Mutating a minibinder against a bacterial acyltransferase

A tryptophan, the only one in the target sequence, lies in the site this minibinder covers, its broad indole ring accompanied by a methionine, several loops and a β-strand. The target is an acyltransferase from the Terrabacteria group, or possibly one domain of it.

Target sequence: MQITHGKHIRCGKNVKFEDFSEIHGLCSDGLNFGDYVTISRGVMIRPSSYYGGDYGIGLTMGEHSSIGPYGYIGCSGKITIGKNVMFGPKCSLFAENHVFSDTECSIKSQGVQRKGITIEDDCWIGSNVTILDGVTIGKGSVIGAGTLVTKDIPADSIIVDKREKSIRNR

Starting binder: GSGEPVVIPVKKSNLTEKQAREELLALLDRGASEVEILRIIAQNVKLARRIMREHGFFELPAMNAPTRARLREVLARQ

Computed backbone of the complex, before any changes:
């Protein structure tokens, strides 16, 4: 476990950071973990922008939520995770996107969008799920393994990859 | 198809723990699709998580053949 800028990290009761987790606290809103949150083995929480620039915003997780092993939490934009949310292994959340409007300018000169990500209470997210900037996942939703989530998901829903197998139809 | 994810609304239910176990087992016995299994889970996520954790499933697994067989085995013991 590695922690940087720990004074910006606030934990409730019985918060666990497992081995090889990497927790970076340099962000404007800090990292806030409710009671009984678990950050599993090898998880990286990184608020700094991948594209450079100012400090990121940070992460809030409600009580009894967990991030599965080897997950990546890019909280340059604000990430809000509600209560009782569970992620499987190897999920990635990217709460920023590069604004690229001119191919002749350097990437650094064009800025970064940080709409954020919101995952409401009681969601259960499968393994290898990727969630992009600007997404809200509504309360009580279940995300099938391997899903790429680019748009908002309503409450009380399931989401799976569309899998039309040309060979299989019996 | 475009390959975009499919979003399916699920009506929540007041299934008892016994009913939830029986529904899941019945789906697994008939080789039901991942979507059908996830629909039962999503009817009461908290209950489904509790049932699965009691049998060693601490995360939502991909519903592949080994996972289905394991889940079917542990549910049938109840």
């Amino acid at each position: 476990m590695q922690i940087t800028h720990g004074k910006h990290i606030r934990c409730g009761k019985n918060v666990k950071f497992e081995d090889f987790s990497e927790i970076h606290g340099l962000c404007s809103d800090g990292l806030n973990f409710g009671d009984y949150v678990t950050i599993s083995r090898g998880v990286m929480i990184r608020p700094s922008s991948y594209y450079g620039g100012d400090y990121g915003i940070g992460l809030t997780m409600g009580e009894h939520s967990s991030i599965g092993p080897y997950g990546y939490i890019g909280c340059s934009g604000k990430i809000t995770i509600g209560k009782n949310v569970m992620f499987g292994p190897k999920c990635s959340l990217f709460a920023e996107n590069h604004v690229f409007s001119d191919t002749e300018c350097s990437i650094k000169s064009q800025g970064v969008q940080r709409k954020g990500i919101t995952i409401e209470d009681d969601c259960w997210i499968g393994s290898n799920v990727t969630i992009l900037d600007g997404v809200t996942i509504g309360k009580g939703s279940v995300i099938g393994a391997g899903t790429l989530v680019t748009k908002d998901i309503p409450a009380d829903s399931i989401i799976v990859d569309k899998r039309e197998k040309s060979i299989r139809n019996r | 198809g475009s390959g975009e994810p499919v979003v399916i609304p699920v009506k929540k239910s007041n299934l008892t723990e016994k009913q939830a176990r029986e529904e899941l087992l019945a789906l697994l016995d008939r080789g039901a699709s991942e979507v059908e299994i996830l629909r039962i889970i999503a009817q009461n996520v908290k209950l489904a998580r509790r049932i699965m954790r009691e049998h060693g499933f601490f995360e939502l697994p991909a519903m592949n053949a080994p996972t289905r067989a394991r889940l079917r085995e542990v549910l049938a013991r109840q």

No experimental affinity data support what follows; structures and outcomes alike are computed. The binder has 78 residues, so higher numbers always belong to the target, and lower ones are the binder's unless marked otherwise.

The starting model holds the target in two ways. The binder's first strand and the loop after it pair with the target's backbone, Val6 to Val160, Ile8 to Ile158 and Val10 to Asp156, while Lys12 forms a salt bridge with Asp156. The second and third helices and a following loop cover a nonpolar patch, where Ile41, Val45, Arg49, Met52 and Leu60 gather around the target's Trp124. This design is the first running best, and each new design is made from the running best and compared with it.

1. If P5V+R49I is made, binding is predicted to improve. In the third helix, Arg49 hydrogen-bonds to the backbone of target Asn84 and lies against Met86 and Trp124; Ile49 gives up the bond and rests on Asn84 and Met86. In the strand, Val5 keeps the proline's contact with target Ile159 but not Thr147, and neighboring Glu4 gains a backbone hydrogen bond with Lys162. Valine suits a strand better than proline, and isoleucine is a natural partner for methionine, so either mutation could be responsible. Both are carried forward.

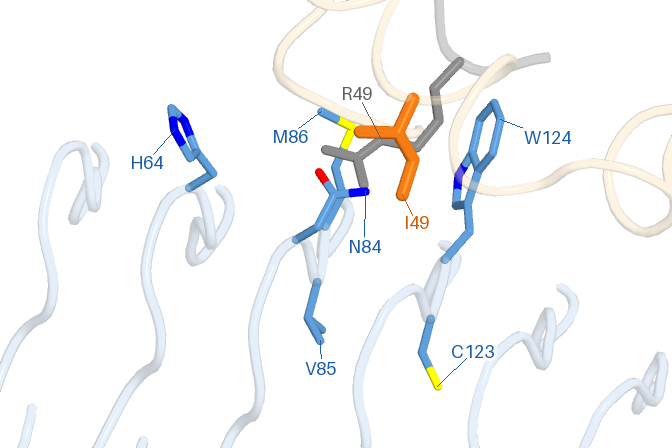
R49I beside target Asn84, Met86 and Trp124, with the old side chain in gray, the new one in orange and the target's residues in blue. Throughout, dashed lines are the polar contacts of just the one model drawn; some don't hold up in repeat predictions, and the text doesn't count them.

2. Looking at M52L, the computed binding verdict is unfavorable. Met52, in the third helix, leans on target Trp124, and leucine touches both Trp124 and Met86. However, Leu60 loses its contact with Met86 and its backbone hydrogen bond to Ser127. A branched side chain may displace the nearby loop where a flexible methionine accommodates it. Met52 stays.

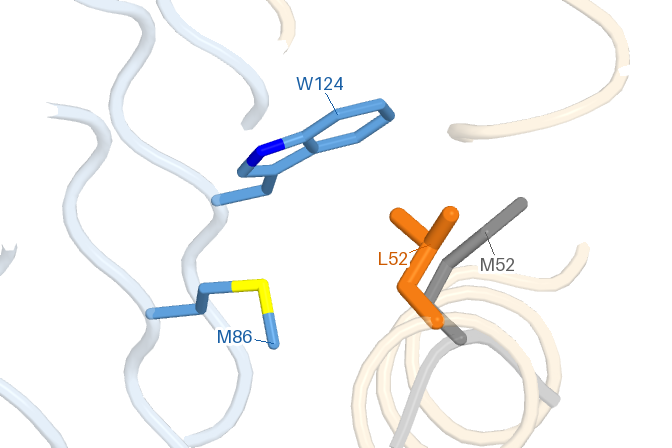
M52L beside target Met86 and Trp124.

3. Predicted binding after V6E+K46S is about the same. Glu6 preserves the valine's backbone bond to target Val160 and its contact with Lys162, reasonably enough for a pairing made through the main chain. In the third helix, Ser46 only grazes Asp122, against which the lysine rests, while Val45 picks up Asp122 and Ile8 picks up Ile158. The running best is unchanged.

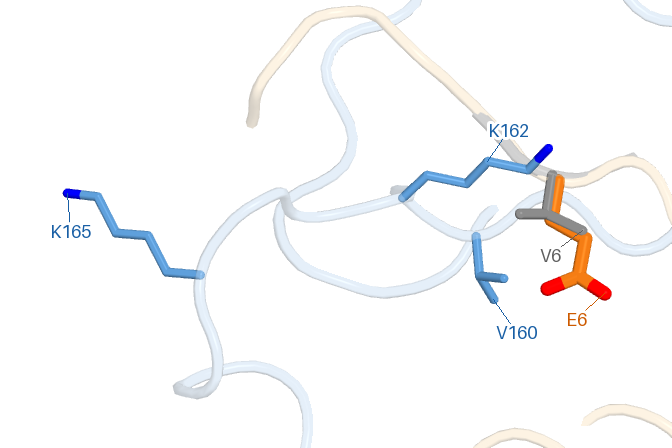
V6E with target Val160, Lys162 and Lys165.

4. If I49L is made, modelled binding is compromised. Leucine retains the isoleucine's contacts with target Asn84 and Met86 and adds Asp122 and Trp124. Elsewhere, Leu38 leaves Val142, Arg39 leaves Ile158 and Leu60 leaves Met86. Moving the branch point outward seems to buy local contact at the expense of how the helices sit, and Ile49 is retained.

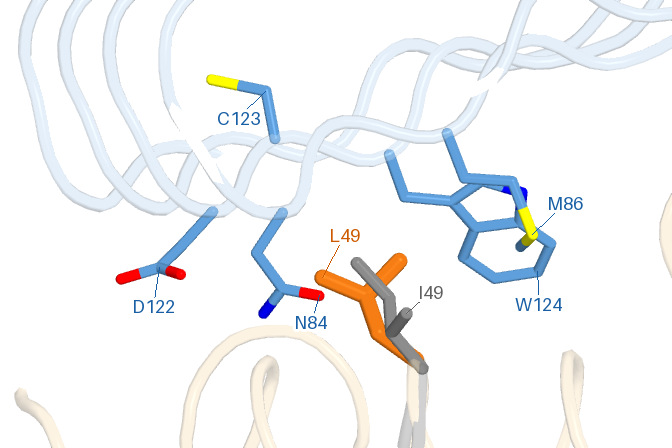
I49L among target Asn84, Met86, Asp122 and Trp124.

5. For V5L+V6F, the predicted verdict on binding is unfavorable. Both larger strand residues reach more of the target: Leu5 adds Thr147 and Asp161 to Ile159, and Phe6 lies on Val160 as well as Lys162, with its backbone bond intact. The contacts do not explain the loss, though giving up strand-favoring valines may matter. Neither mutation is kept.

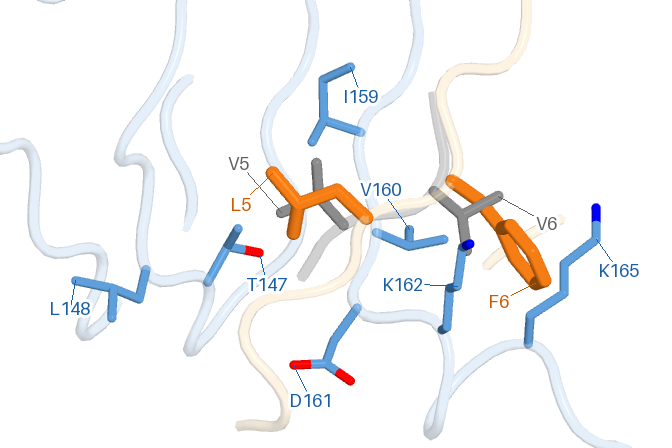
V5L+V6F with target Thr147, Ile159, Val160, Asp161 and Lys162.

6. Binding after K46S+L60A is predicted to be stronger. In the loop, Leu60 touches target Met86 and Trp124 and makes a backbone hydrogen bond with Ser127; Ala60 stays on Trp124 and bonds to the backbone of Phe87 instead. Ser46 largely releases Asp122, while Val45 settles against Asp122 and Trp124, Arg53 reaches target His64, and Ala48 draws back from Trp124. Smaller side chains may let helix and loop approach more closely, although their contributions are not separated. Both join the running best.

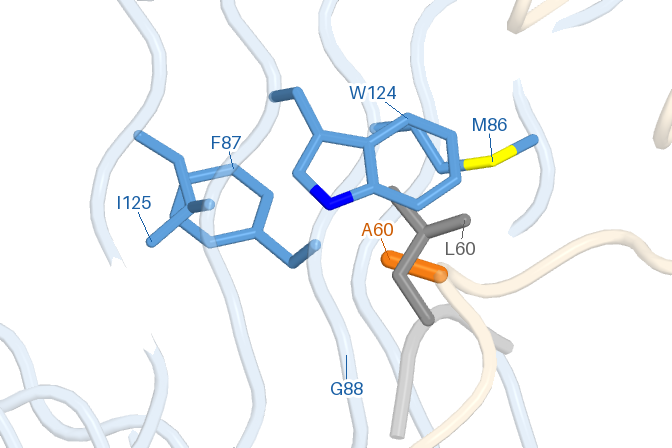
L60A near target Met86, Phe87 and Trp124.

7. If R39S+A60L is made, binding is expected to be severely compromised. Serine in the second helix scarcely reaches target Ile158, which the long arginine side chain covers. Restored Leu60 still meets Trp124 but lacks the Phe87 backbone bond; Val45 and Pro61 also come off Trp124, and Met52 off Met86. Both parts of the interface are disturbed, so the blame cannot be assigned to either mutation. The design is dropped.

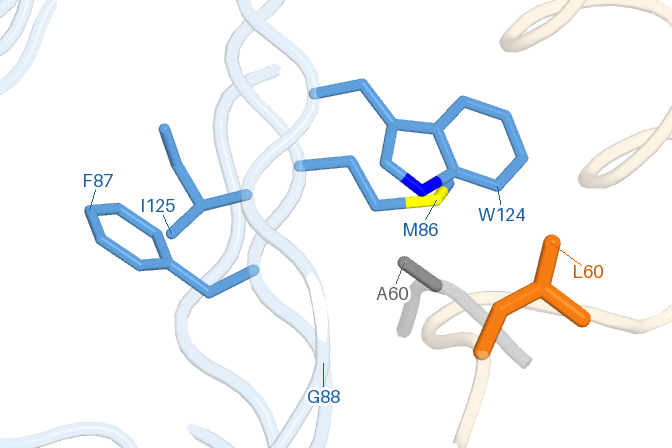
A60L near target Met86, Phe87 and Trp124.

8. Looking at P9V+S46T, the computed verdict is strongly unfavorable. Val9, at the end of the strand, only skims target Asp156 and its neighbors, much as proline does. Thr46 gains a hydrogen bond to Asp122, which serine merely brushes. Yet Val10 no longer rests on Asp156 and Ser157, and Glu34 loses its hydrogen bond to the backbone of Ala145. The new bond apparently cannot make up for a poorer fit elsewhere. Pro9 and Ser46 remain.

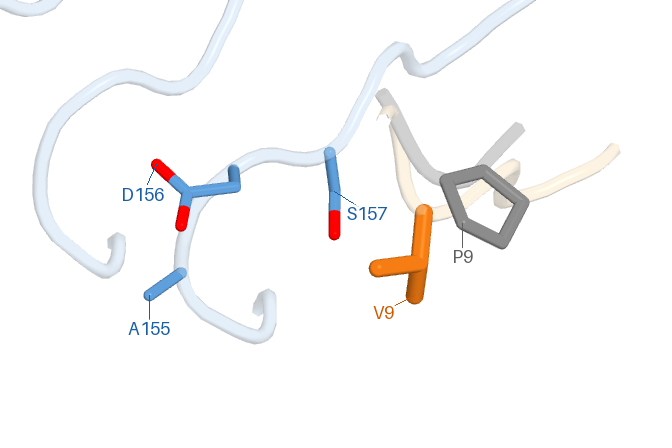
P9V alongside target Ala155, Asp156 and Ser157.

9. Modelled binding after V6E+A60K is much weaker. Glu6 keeps the strand pairing and forms a salt bridge with target Lys165. Lys60 loses both the Phe87 bond and the Trp124 contact, retaining only a glancing touch on Pro89. Val45 and Pro61 leave Trp124 too, and the bond from Glu34 to Ala145 goes. Since V6E is tolerated in design 3, the likelier problem is a long, charged side chain where alanine fits snugly, but this pair does not prove it. The running best stands.

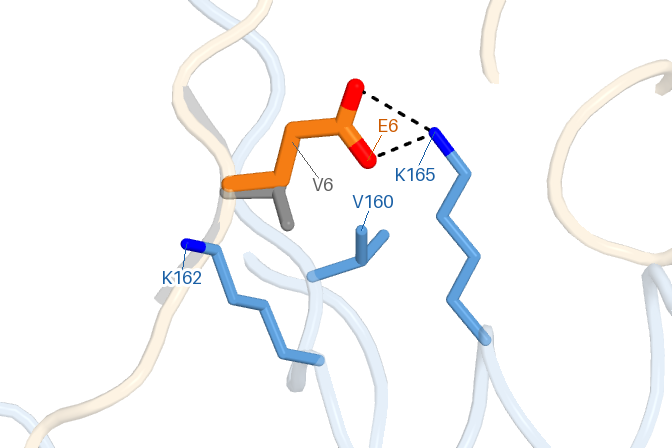
V6E with target Val160, Lys162 and Lys165.

10. If I49L+A62S is made, predicted binding suffers. Leu49 meets the same target residues as Ile49 now does, Asn84, Met86 and Trp124, and loop residue 62 stays marginal near Ser127. The losses lie elsewhere: Glu34 with Ala145, Val45 with Trp124, and Arg53 with target His64. This echoes design 4, where leucine alone loosens other contacts, though Ser62 may contribute. Neither is adopted.

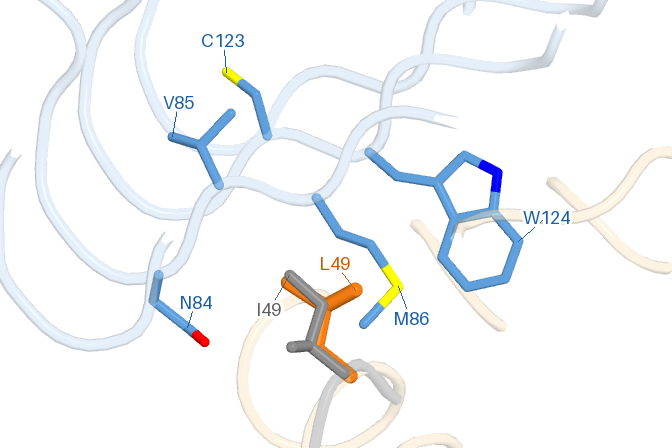
I49L among target Asn84, Met86 and Trp124.

11. For F58N, the computed binding verdict is favorable. This loop residue has a backbone hydrogen bond with target Ser66 both before and after, and no other contact changes, so the contacts leave the gain unexplained. Asparagine may suit the loop's conformation, or be more comfortable in solvent than a phenyl ring with no target surface to lie on. Asn58 is carried forward.

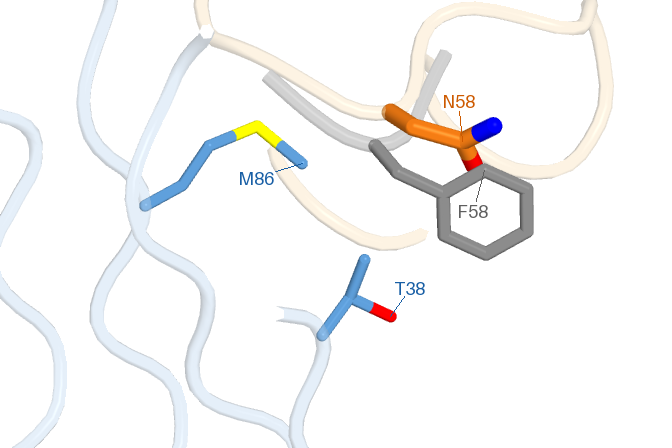
F58N with target Thr38 and Met86.

12. Binding after R39V+Q43R is computed to be weaker. Both positions lie in the second helix. Val39 still touches target Ile158, and residue 43 makes no lasting target contact as either glutamine or arginine. However, Ile8 no longer nestles against Ile158, nor Val10 against Asp156, which suggests that changes in this helix affect how the strand is seated. Both mutations are discarded.

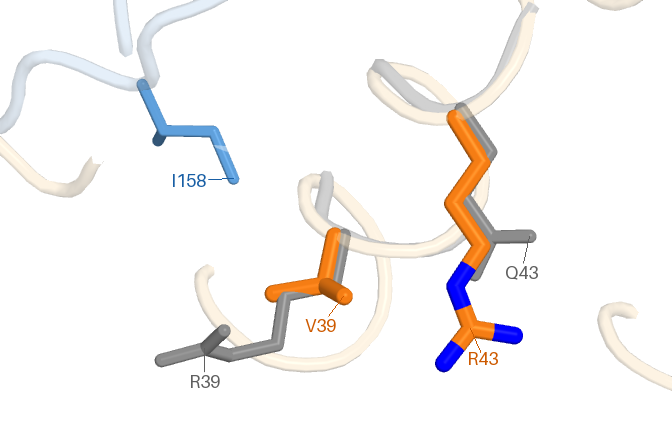
R39V+Q43R with target Ile158.

13. If V6E is made alone, predicted binding is essentially untouched. The backbone bond to target Val160 survives, while the valine's contact with Lys162 disappears. The main chain appears to do most of the work here, and a negative charge near the target's lysines brings no evident benefit. The running best keeps Val6.

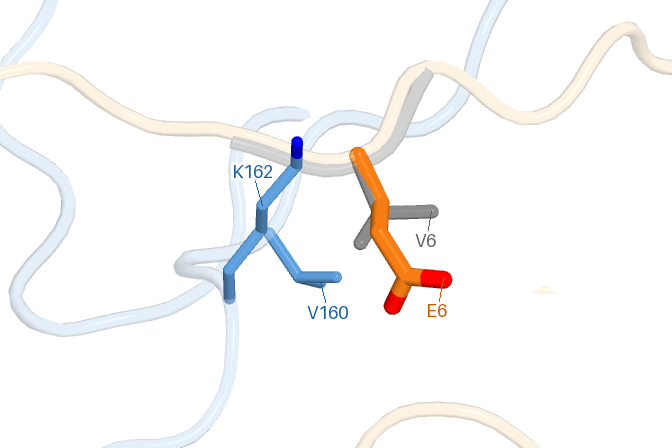
V6E beside target Val160 and Lys162.

14. Looking at V6E+R39V, the modelled verdict is unfavorable. Glu6 maintains the contacts with target Val160 and Lys162, and Val39 the contact with Ile158, but the side chains of Ile8 and Leu38 slip off Ile158, and Glu34 loses its bond to Ala145. Because V6E alone is neutral in the same background, this points to R39V. Arginine's long aliphatic stem may help organize the cluster around Ile158 in a way that valine and serine cannot. Neither change is kept.

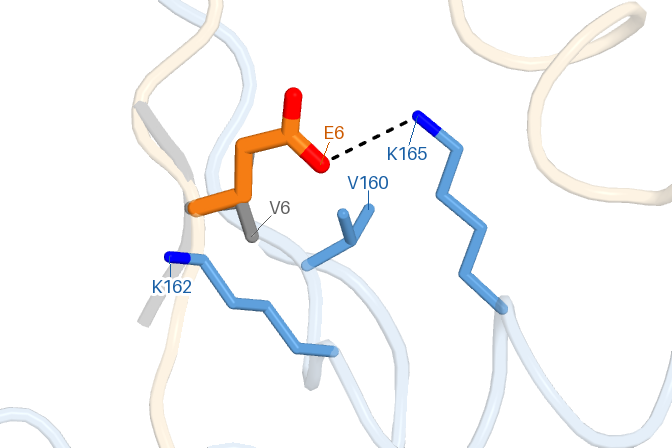
V6E with target Val160, Lys162 and Lys165.

15. Predicted binding after A48L is far weaker. Ala48, in the third helix, just brushes target Trp124, whereas leucine finds no stable target contact. Val45, Ser46 and Arg53 gain contacts with target Val142, Asp122 and Ser66 respectively, but Ile8 loses its packing with Ile158, Val10 its packing with Asp156, and Glu34 its bond to Ala145. The extra bulk probably shifts the binder's own helices and distorts the binding face. Ala48 stays.

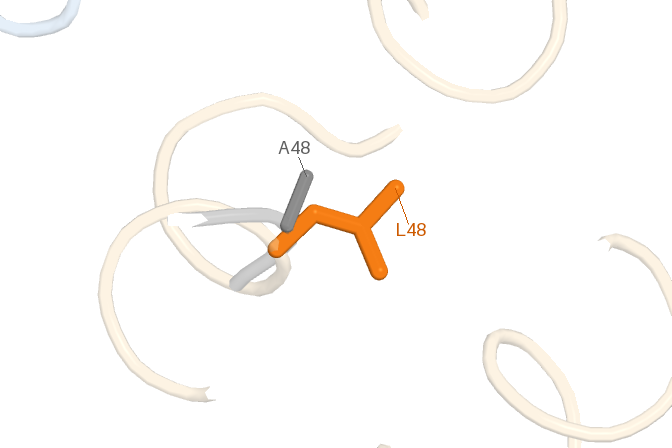
A48L, with no target residue near enough to be drawn.

16. If M52L+N64K is made, binding is expected to be compromised. Met52 now spans target Met86 and Trp124, while leucine reaches only Trp124, and Glu59 comes away from Pro89. Binder residue 64, in the loop, has no steady hold on the target in either form. As in design 2, leucine at 52 coincides with lost loop contact, though an effect of Lys64 cannot be excluded. The running best is unchanged.

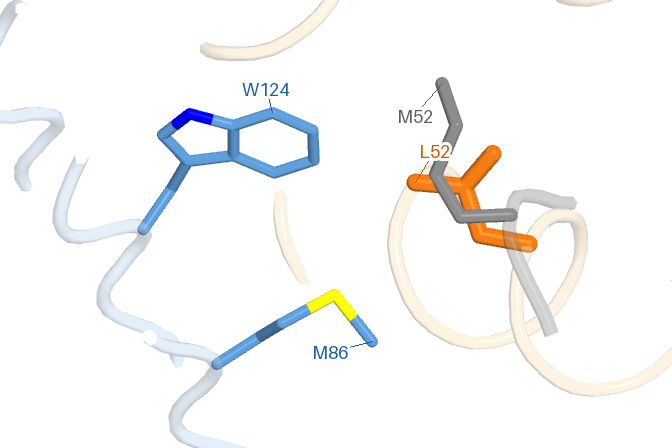
M52L beside target Met86 and Trp124.

The best design overall is design 11, which carries P5V+K46S+R49I+F58N+L60A and is predicted to bind far better than the start, with a confidently modelled interface.

Final binder: GSGEVVVIPVKKSNLTEKQAREELLALLDRGASEVEILRIIAQNVSLAIRIMREHGFNEAPAMNAPTRARLREVLARQ

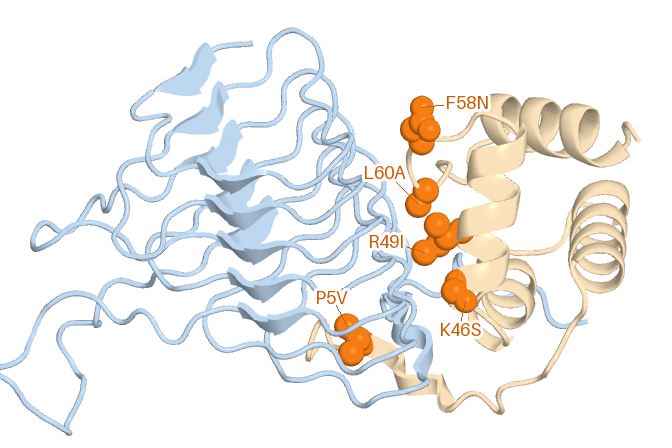
The whole final complex, with the target in pale blue, the binder in pale orange and the side chains that differ from the start as orange spheres.

The predictions favor a binder that pairs with the target's strand while enclosing Trp124 and Met86. The backbones of binder residues 4, 6, 8 and 10 bond to target Lys162, Val160, Ile158 and Asp156, supported by Val5 and Val7 on Ile159 and by the Lys12 salt bridge. Compact, β-branched residues suit this strand; glutamate is tolerated at 6, but enlarging 5 and 6 together is disfavored. Around target Ile158, the favored arrangement has nonpolar Ile8, Leu38 and Ala42, with the long Arg39 in preference to a short side chain.

Against the tryptophan and methionine, the models favor closely fitted nonpolar residues: Ile41, Val45 and Pro61, isoleucine at 49, methionine at 52, and a small alanine at 60 whose backbone can bond to target Phe87. Nearby they favor alanine at 48 and asparagine at 58, with serine acceptable at 46. They argue against leucine at 48, 49 or 52 and, on the evidence of paired mutations only, against leucine or lysine at 60 and the combination P9V+S46T. Above all, they disfavor gaining a local contact at the cost of loosening the rest of the interface.